Student: The target is the alpha-pore-forming tripartite toxin MakABE regulator from Pseudomonas.

Target sequence: MSSISALIVIDTDGALASGSAMDNAYLVDTKGYLGSWGEGTSTLNTVCQDGQVVIWSIAALNPNADVAITGFLGEMVSSGICRPSTNGPQGDQLWSGLVQSRQQFACFAYTVTLSVAGKSMSLNSSLKIA

Starting nanobody, numbered sequentially: QVQLVESGGGLVQAGGSLRLSCAASGLGGIILASGWFRQAPGKEREFVAAILMNGITDYADSVKGRFTISRDNSKNTQYLQMNSLKPEDTAVYYCAAGVFHRGVPPEVFEYWGQGTQVTVSS

A model of the two together, with the target as the first chain:
Amino acid sequence: MSSISALIVIDTDGALASGSAMDNAYLVDTKGYLGSWGEGTSTLNTVCQDGQVVIWSIAALNPNADVAITGFLGEMVSSGICRPSTNGPQGDQLWSGLVQSRQQFACFAYTVTLSVAGKSMSLNSSLKIA
Amino acid sequence: QVQLVESGGGLVQAGGSLRLSCAASGLGGIILASGWFRQAPGKEREFVAAILMNGITDYADSVKGRFTISRDNSKNTQYLQMNSLKPEDTAVYYCAAGVFHRGVPPEVFEYWGQGTQVTVSS
């Protein structure tokens, strides 16, 4: 079973100053796809295949800043395409979900809920099944 | 200017080992991801391994269990330990990096080395 790791990178100073994680976030994945949330005009995509496991994690550019993933919402989750979960009491460590697209080659939107230095924020992204 | 320089390639017999190194210089930012790709003659370049800034690694299925990517941040150097080499691993190996620069839109694996030849004989 192959996996793909997606890392959310947060510029916490910018996110706290603006109140927007979306304008201060990057998505990096192990297959070399790197995008940014910025201009508010495009959705970051993680490209994967049906049957893959996607592993999400989060890091701050400032290593002293506290960031955590607190959950997943949206079409990807509600439709059952991928329902990320975490193991154990360190629920902000790694979140993983099996992709079950039922042979659809489509993009499925999702929202990642976050804690950024104790403040609740969110990001919109998508999972593209190729 | 960011430059990546590979070393450690060469000729090795099947079953042998090699360790590739990739030294980065001229960084004006934070490395978000480091990776290795390879290209055999007449084939498309393919993903081999990656390591993210938080230490998470990933590997192509064909090398999983045989290759290990690592990084020494104090030296801005990444490594690929290649064990149990097979003739099918013969290729030019390229290191790559995605670097965050404040104020510059990031690109996935924007920087690439020149490549180092690995040849595995039977």

Tutor: All structures and binding outcomes here are computed, not measured.

Student: Where does the L52I/R102K variant stand relative to the starting design, our reference?

Tutor: Behind it in predicted binding. In CDR2, isoleucine keeps leucine's packing against the target's Leu7 and Thr30. In CDR3, lysine loses arginine's salt bridge to the target's Asp11, despite having the same charge. That loss is the likelier cause, though the swaps come together.

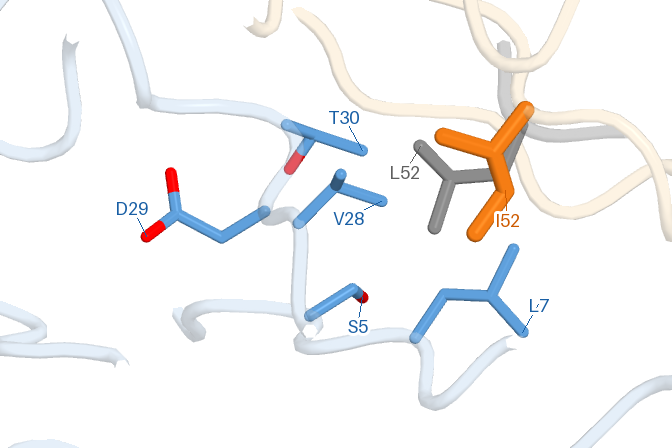
L52I near target Leu7 and Thr30, with the old side chain gray, the new one orange and target residues blue. Throughout, dashed lines are the polar contacts of just the one model drawn; some don't hold up in repeat predictions, and the text doesn't count them.

Student: Does L32W push affinity up or down?

Tutor: Down, in the prediction. This CDR1 leucine rests on the target's Val9 and Val28, while tryptophan keeps only Val28. The binder's Met53 and Asn54 also leave target Leu7, and its Asp58 stops packing on Thr30, suggesting the large ring unsettles CDR2.

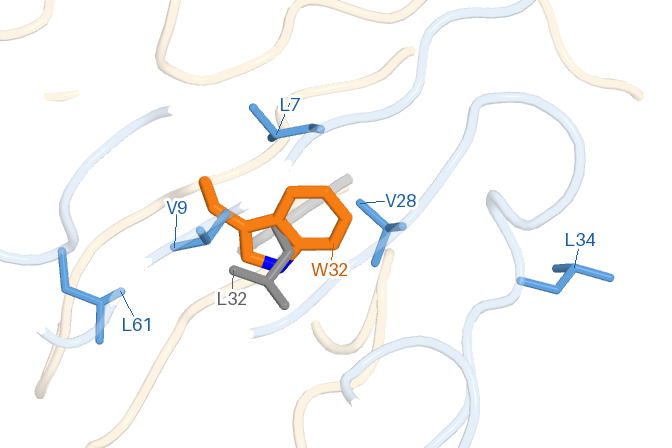
L32W beside target Val9 and Val28.

Student: After N54D, does the binder attach better?

Tutor: No, it is predicted to attach less well. Both side chains at this CDR2 position touch the target's Leu7 and hydrogen-bond to Ser57, but the binder's Phe47 and Ala50 lose their packing on target Lys31 and Thr30, respectively. Perhaps a charge is unwelcome beside a leucine.

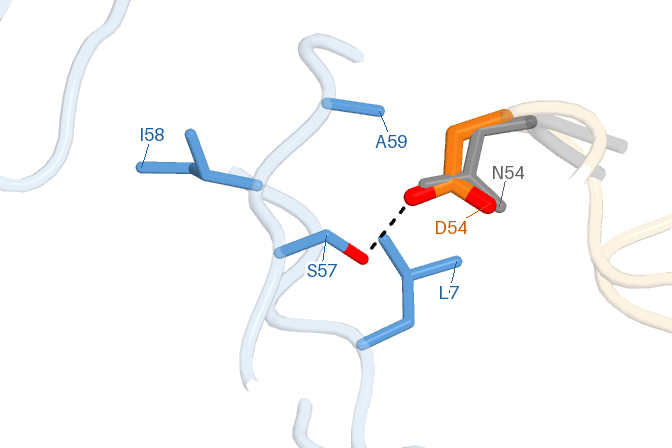
N54D with target Leu7 and Ser57.

Student: True or false: A33I/I56V would outperform the reference.

Tutor: True, by the prediction, and it becomes the reference. In CDR1, Ala33 grazes the target's Val28, whereas isoleucine grazes Asp29 and Thr30. In CDR2, either residue at 56 only brushes target Ser5, Ser57 and Leu94. The binder's Phe47 loses target Lys31, so the contacts hardly explain the gain.

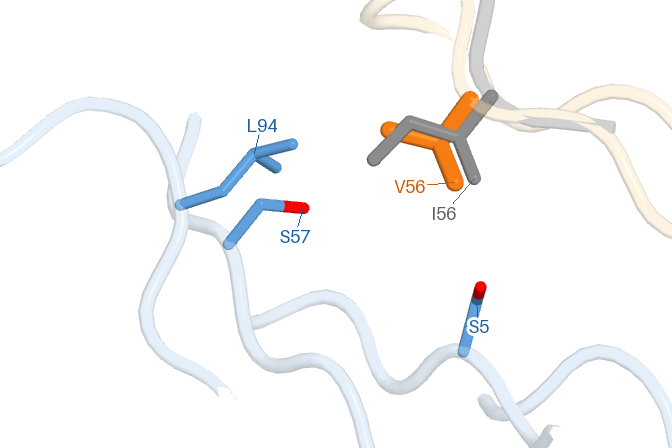
I56V near target Ser5, Ser57 and Leu94.

Student: What is the expected outcome of V56L/F100V?

Tutor: Probably diminished binding. Leucine packs more fully than valine against the target's Leu94. In CDR3, however, Phe100 spans target Tyr26 and Leu61, and the shorter valine reaches only Tyr26. The binder also loses the Arg102 salt bridge and Met53's contact with target Ala59. These losses seem to outweigh the added packing.

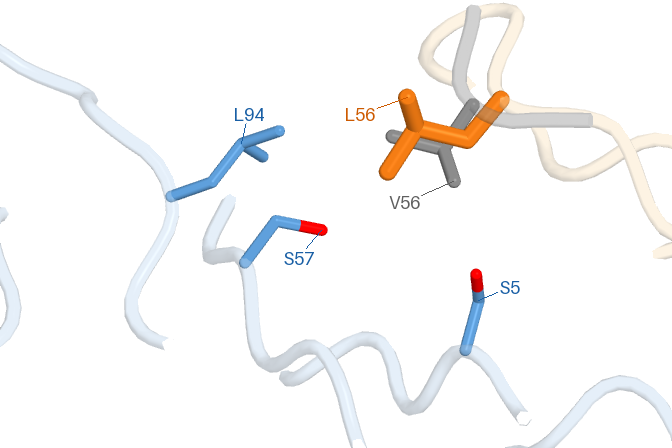
V56L near target Ser5, Ser57 and Leu94.

Student: Would F100M/R102K hurt how the binder sticks?

Tutor: Yes, it's predicted to hurt. Methionine preserves phenylalanine's contacts with the target's Tyr26 and Leu61, but lysine again fails to hold Asp11. Arginine's longer reach and broad guanidinium group may be what that bridge needs, although R102K never appears alone.

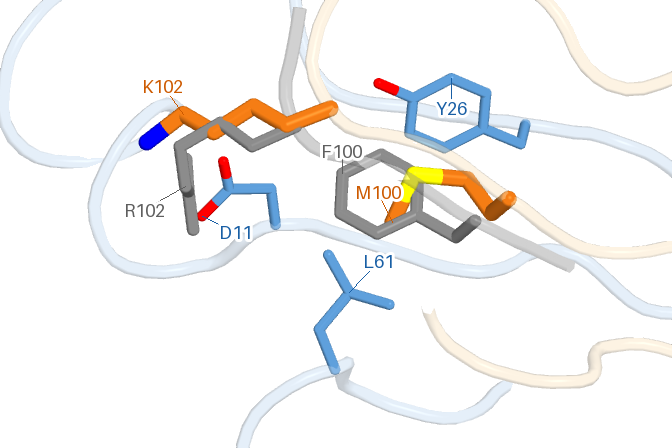
F100M and R102K with target Asp11, Tyr26 and Leu61.

Student: Where does D58Q/P106N stand against the reference?

Tutor: Behind it, as modelled. In CDR2, glutamine still packs against the target's Thr30 but trades aspartate's hydrogen bond there for bonds to Ser3 and Ser5. In CDR3, proline lies against target Tyr26, while asparagine merely skims Gly35. The new hydrogen bonds apparently don't repay what is lost.

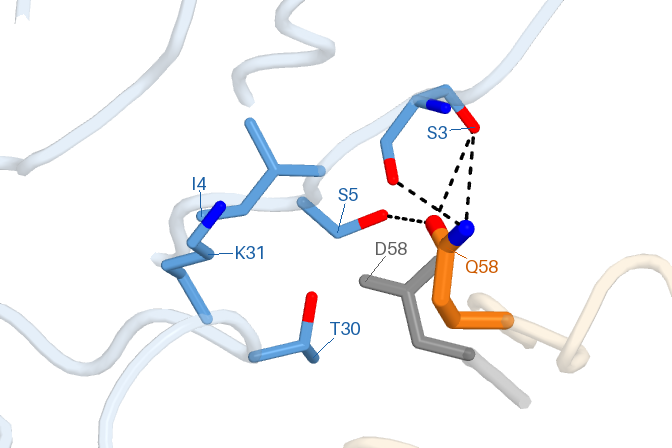
D58Q near target Ser3, Ser5 and Thr30.

Student: Does N54F move affinity up or down?

Tutor: Far down, by the prediction. Asparagine touches the target's Leu7 and bonds to Ser57, but with phenylalanine the binder has no reliable placement. The ring cannot make that bond and may be too bulky. Together with N54D, this suggests a small, neutral, polar residue fits best.

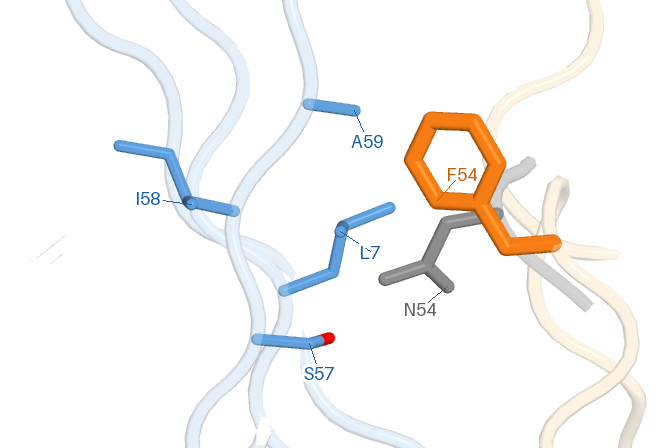
N54F with target Leu7, Ser57 and Ala59.

Student: Does the binder attach better after A50L/P106A?

Tutor: No, less well, according to the model. Leucine at 50 in CDR2 adds the target's Tyr33 to alanine's contact with Thr30, while alanine at 106 gives up proline's hold on Tyr26. The binder shifts: its Arg102 gains a hydrogen bond to target Asn24, but its Asp58 lets go of Thr30. Crowding at 50 or a looser CDR3 could be responsible.

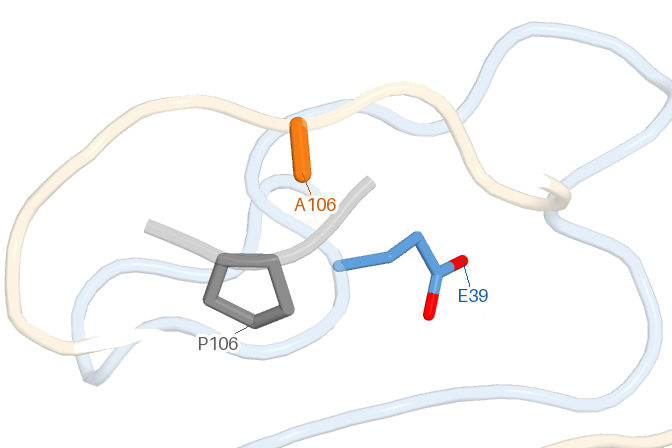
P106A near target Glu39, with the old binder laid onto the new pose.

Student: True or false: L52W/F100Y would beat the reference.

Tutor: False, it is predicted to underperform badly. Leu52 nestles against the target's Ser5, Leu7 and Thr30, and Phe100 against Tyr26 and Leu61. With both enlarged, no dependable binding arrangement emerges. Overcrowding is plausible, but neither swap can be singled out.

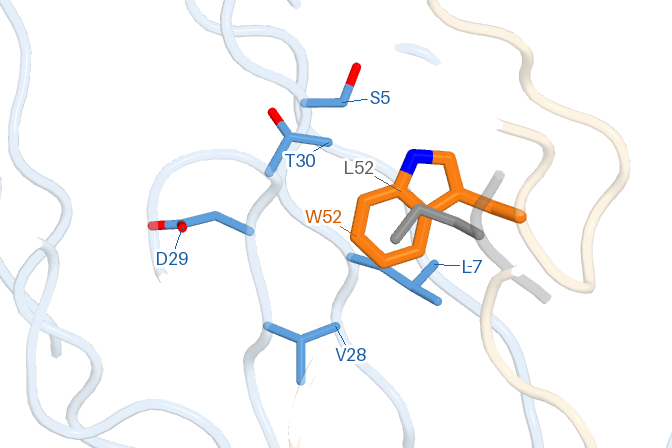
L52W near target Ser5, Leu7 and Thr30.

Student: What outcome is expected from F109Y?

Tutor: Probably improved binding, so it becomes the reference. This CDR3 phenylalanine has no lasting contact with the target, whereas tyrosine hydrogen-bonds to the backbone of target Thr30. The binder's Phe47 also regains target Lys31. The added hydroxyl likely supplies an anchor while keeping the ring's shape.

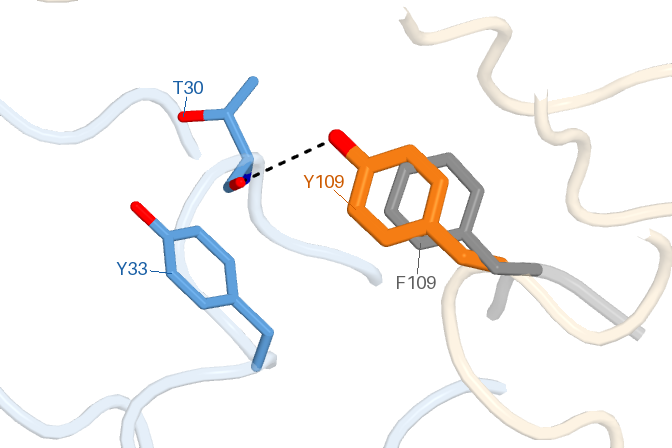
F109Y with target Thr30 and Tyr33.

Student: Would L32I/D58L hurt binding?

Tutor: Yes, it's predicted to hurt a great deal. Asp58 packs and hydrogen-bonds with the target's Thr30 and forms a salt bridge with Lys31. Leucine can make neither polar interaction. The binder docks differently, with Leu58 on target Tyr26 and Leu61, and position 32 moving from target Val9 to Val28.

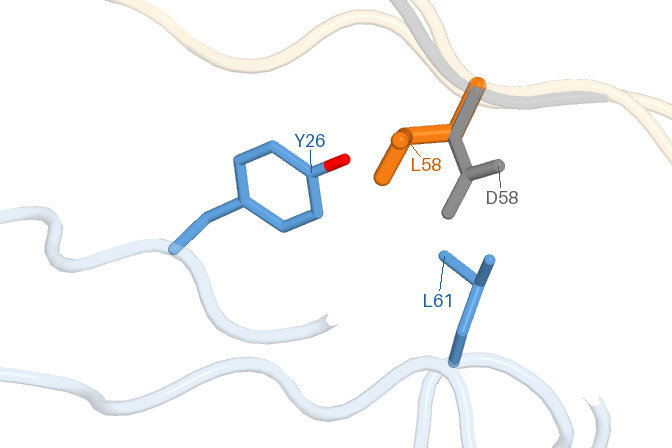
D58L near target Tyr26 and Leu61, with the old binder laid onto the new pose.

Student: Where does I33V/D58G stand?

Tutor: Far behind the reference in predicted binding, again docking differently. Ile33 leans on the target's Thr30 in the reference, but valine only grazes Leu61. Glycine loses aspartate's grip on target Thr30 and Lys31, ending up loosely near Asp11 and Leu61. Both reoriented variants lack Asp58, suggesting it helps position the binder, though each carries a second swap.

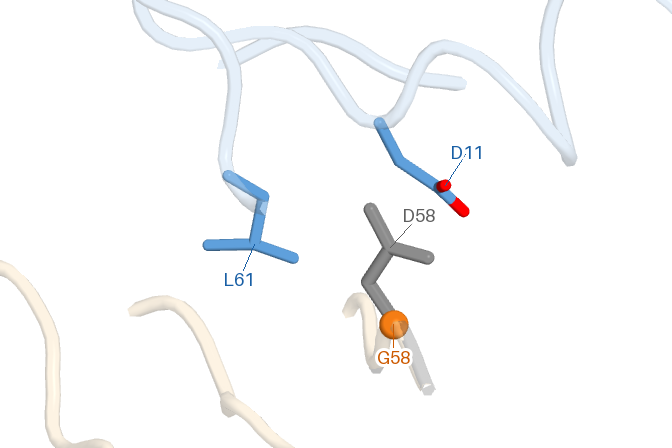
D58G near target Asp11 and Leu61, with the old binder laid onto the new pose.

Student: Does V104G/P105L push affinity up or down?

Tutor: Up, as computed, making this the reference. Neither original CDR3 residue touches the target steadily. Now glycine brushes target Glu39, Gly40 and Thr41, and Leu105 makes a backbone-to-backbone hydrogen bond with Glu39. Glycine's flexibility and the removal of proline's ring may let the loop settle there.

Elsewhere, the binder's Asp58 packs on target Ser5 and bonds to its backbone, and framework Asp61 bonds to the backbone of target Ser2. The binder's Ile30 and Leu32 lose target Leu61 and Val9, respectively.

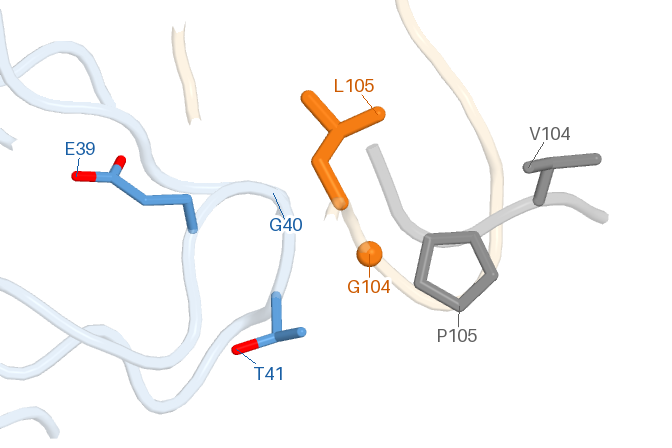
P105L and V104G near target Glu39, Gly40 and Thr41, with the old binder laid onto the new pose.

Student: After H101S, does the binder attach better?

Tutor: No, about as before in the prediction, so the reference stays. Histidine and serine at this CDR3 position both just skim the target's Tyr26 and Gly40, so the ring probably contributes little.

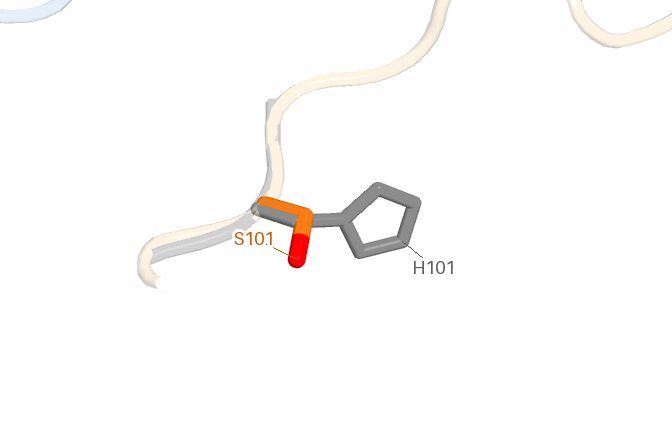
H101S, with no target residue close enough to draw.

Student: True or false: G28T would outperform the reference.

Tutor: False, the two are predicted to tie, and the swap isn't kept. Neither glycine nor threonine at this CDR1 position makes sustained contact with the target.

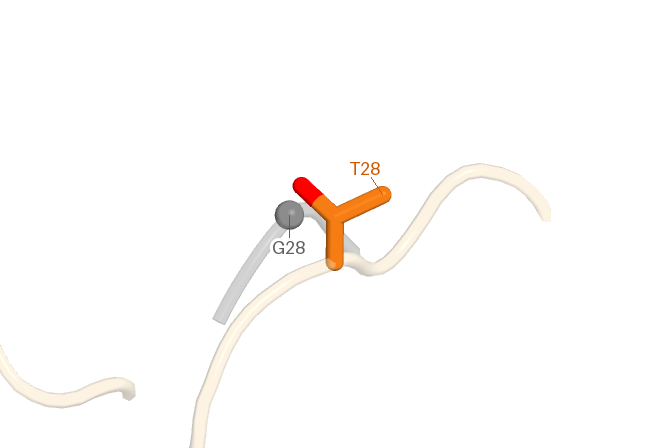
G28T, with no target residue near enough to show.

Student: Which design is best overall?

Tutor: The one carrying A33I/I56V/V104G/P105L/F109Y, which has a confidently modelled interface and is predicted to bind far better than the start.

Final sequence: QVQLVESGGGLVQAGGSLRLSCAASGLGGIILISGWFRQAPGKEREFVAAILMNGVTDYADSVKGRFTISRDNSKNTQYLQMNSLKPEDTAVYYCAAGVFHRGGLPEVYEYWGQGTQVTVSS

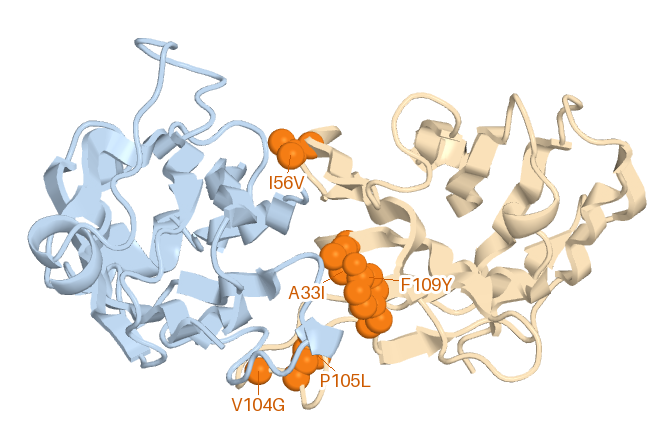
The final complex, target pale blue and binder pale orange, with side chains that differ from the start as orange spheres.

Student: What does this target want from a binder?

Tutor: The predictions favor surrounding the target's Thr30, with the binder's Ile33, Ala50 and Leu52 packing against it and Asp58 and Tyr109 supplying hydrogen bonds. Nearby, framework Phe37 and Phe47 cover target Tyr33. In CDR2, they favor hydrophobic Met53 against target Leu7, Val9 and Ala59, compact Val56 against Leu94, and neutral Asn54 bonding to Ser57.

In CDR3, they favor phenylalanine at 100 across target Tyr26 and Leu61, arginine at 102 for Asp11, and Gly104 with Leu105, bringing the backbone to Glu39. Positions 28 and 101 tolerate the small polar residues tried.

They disfavor large rings at binder positions 32 and 54 and a negative charge at 54. On the less certain evidence of paired swaps, they also disfavor tryptophan at 52, lysine at 102, and replacing Asp58 or Pro106.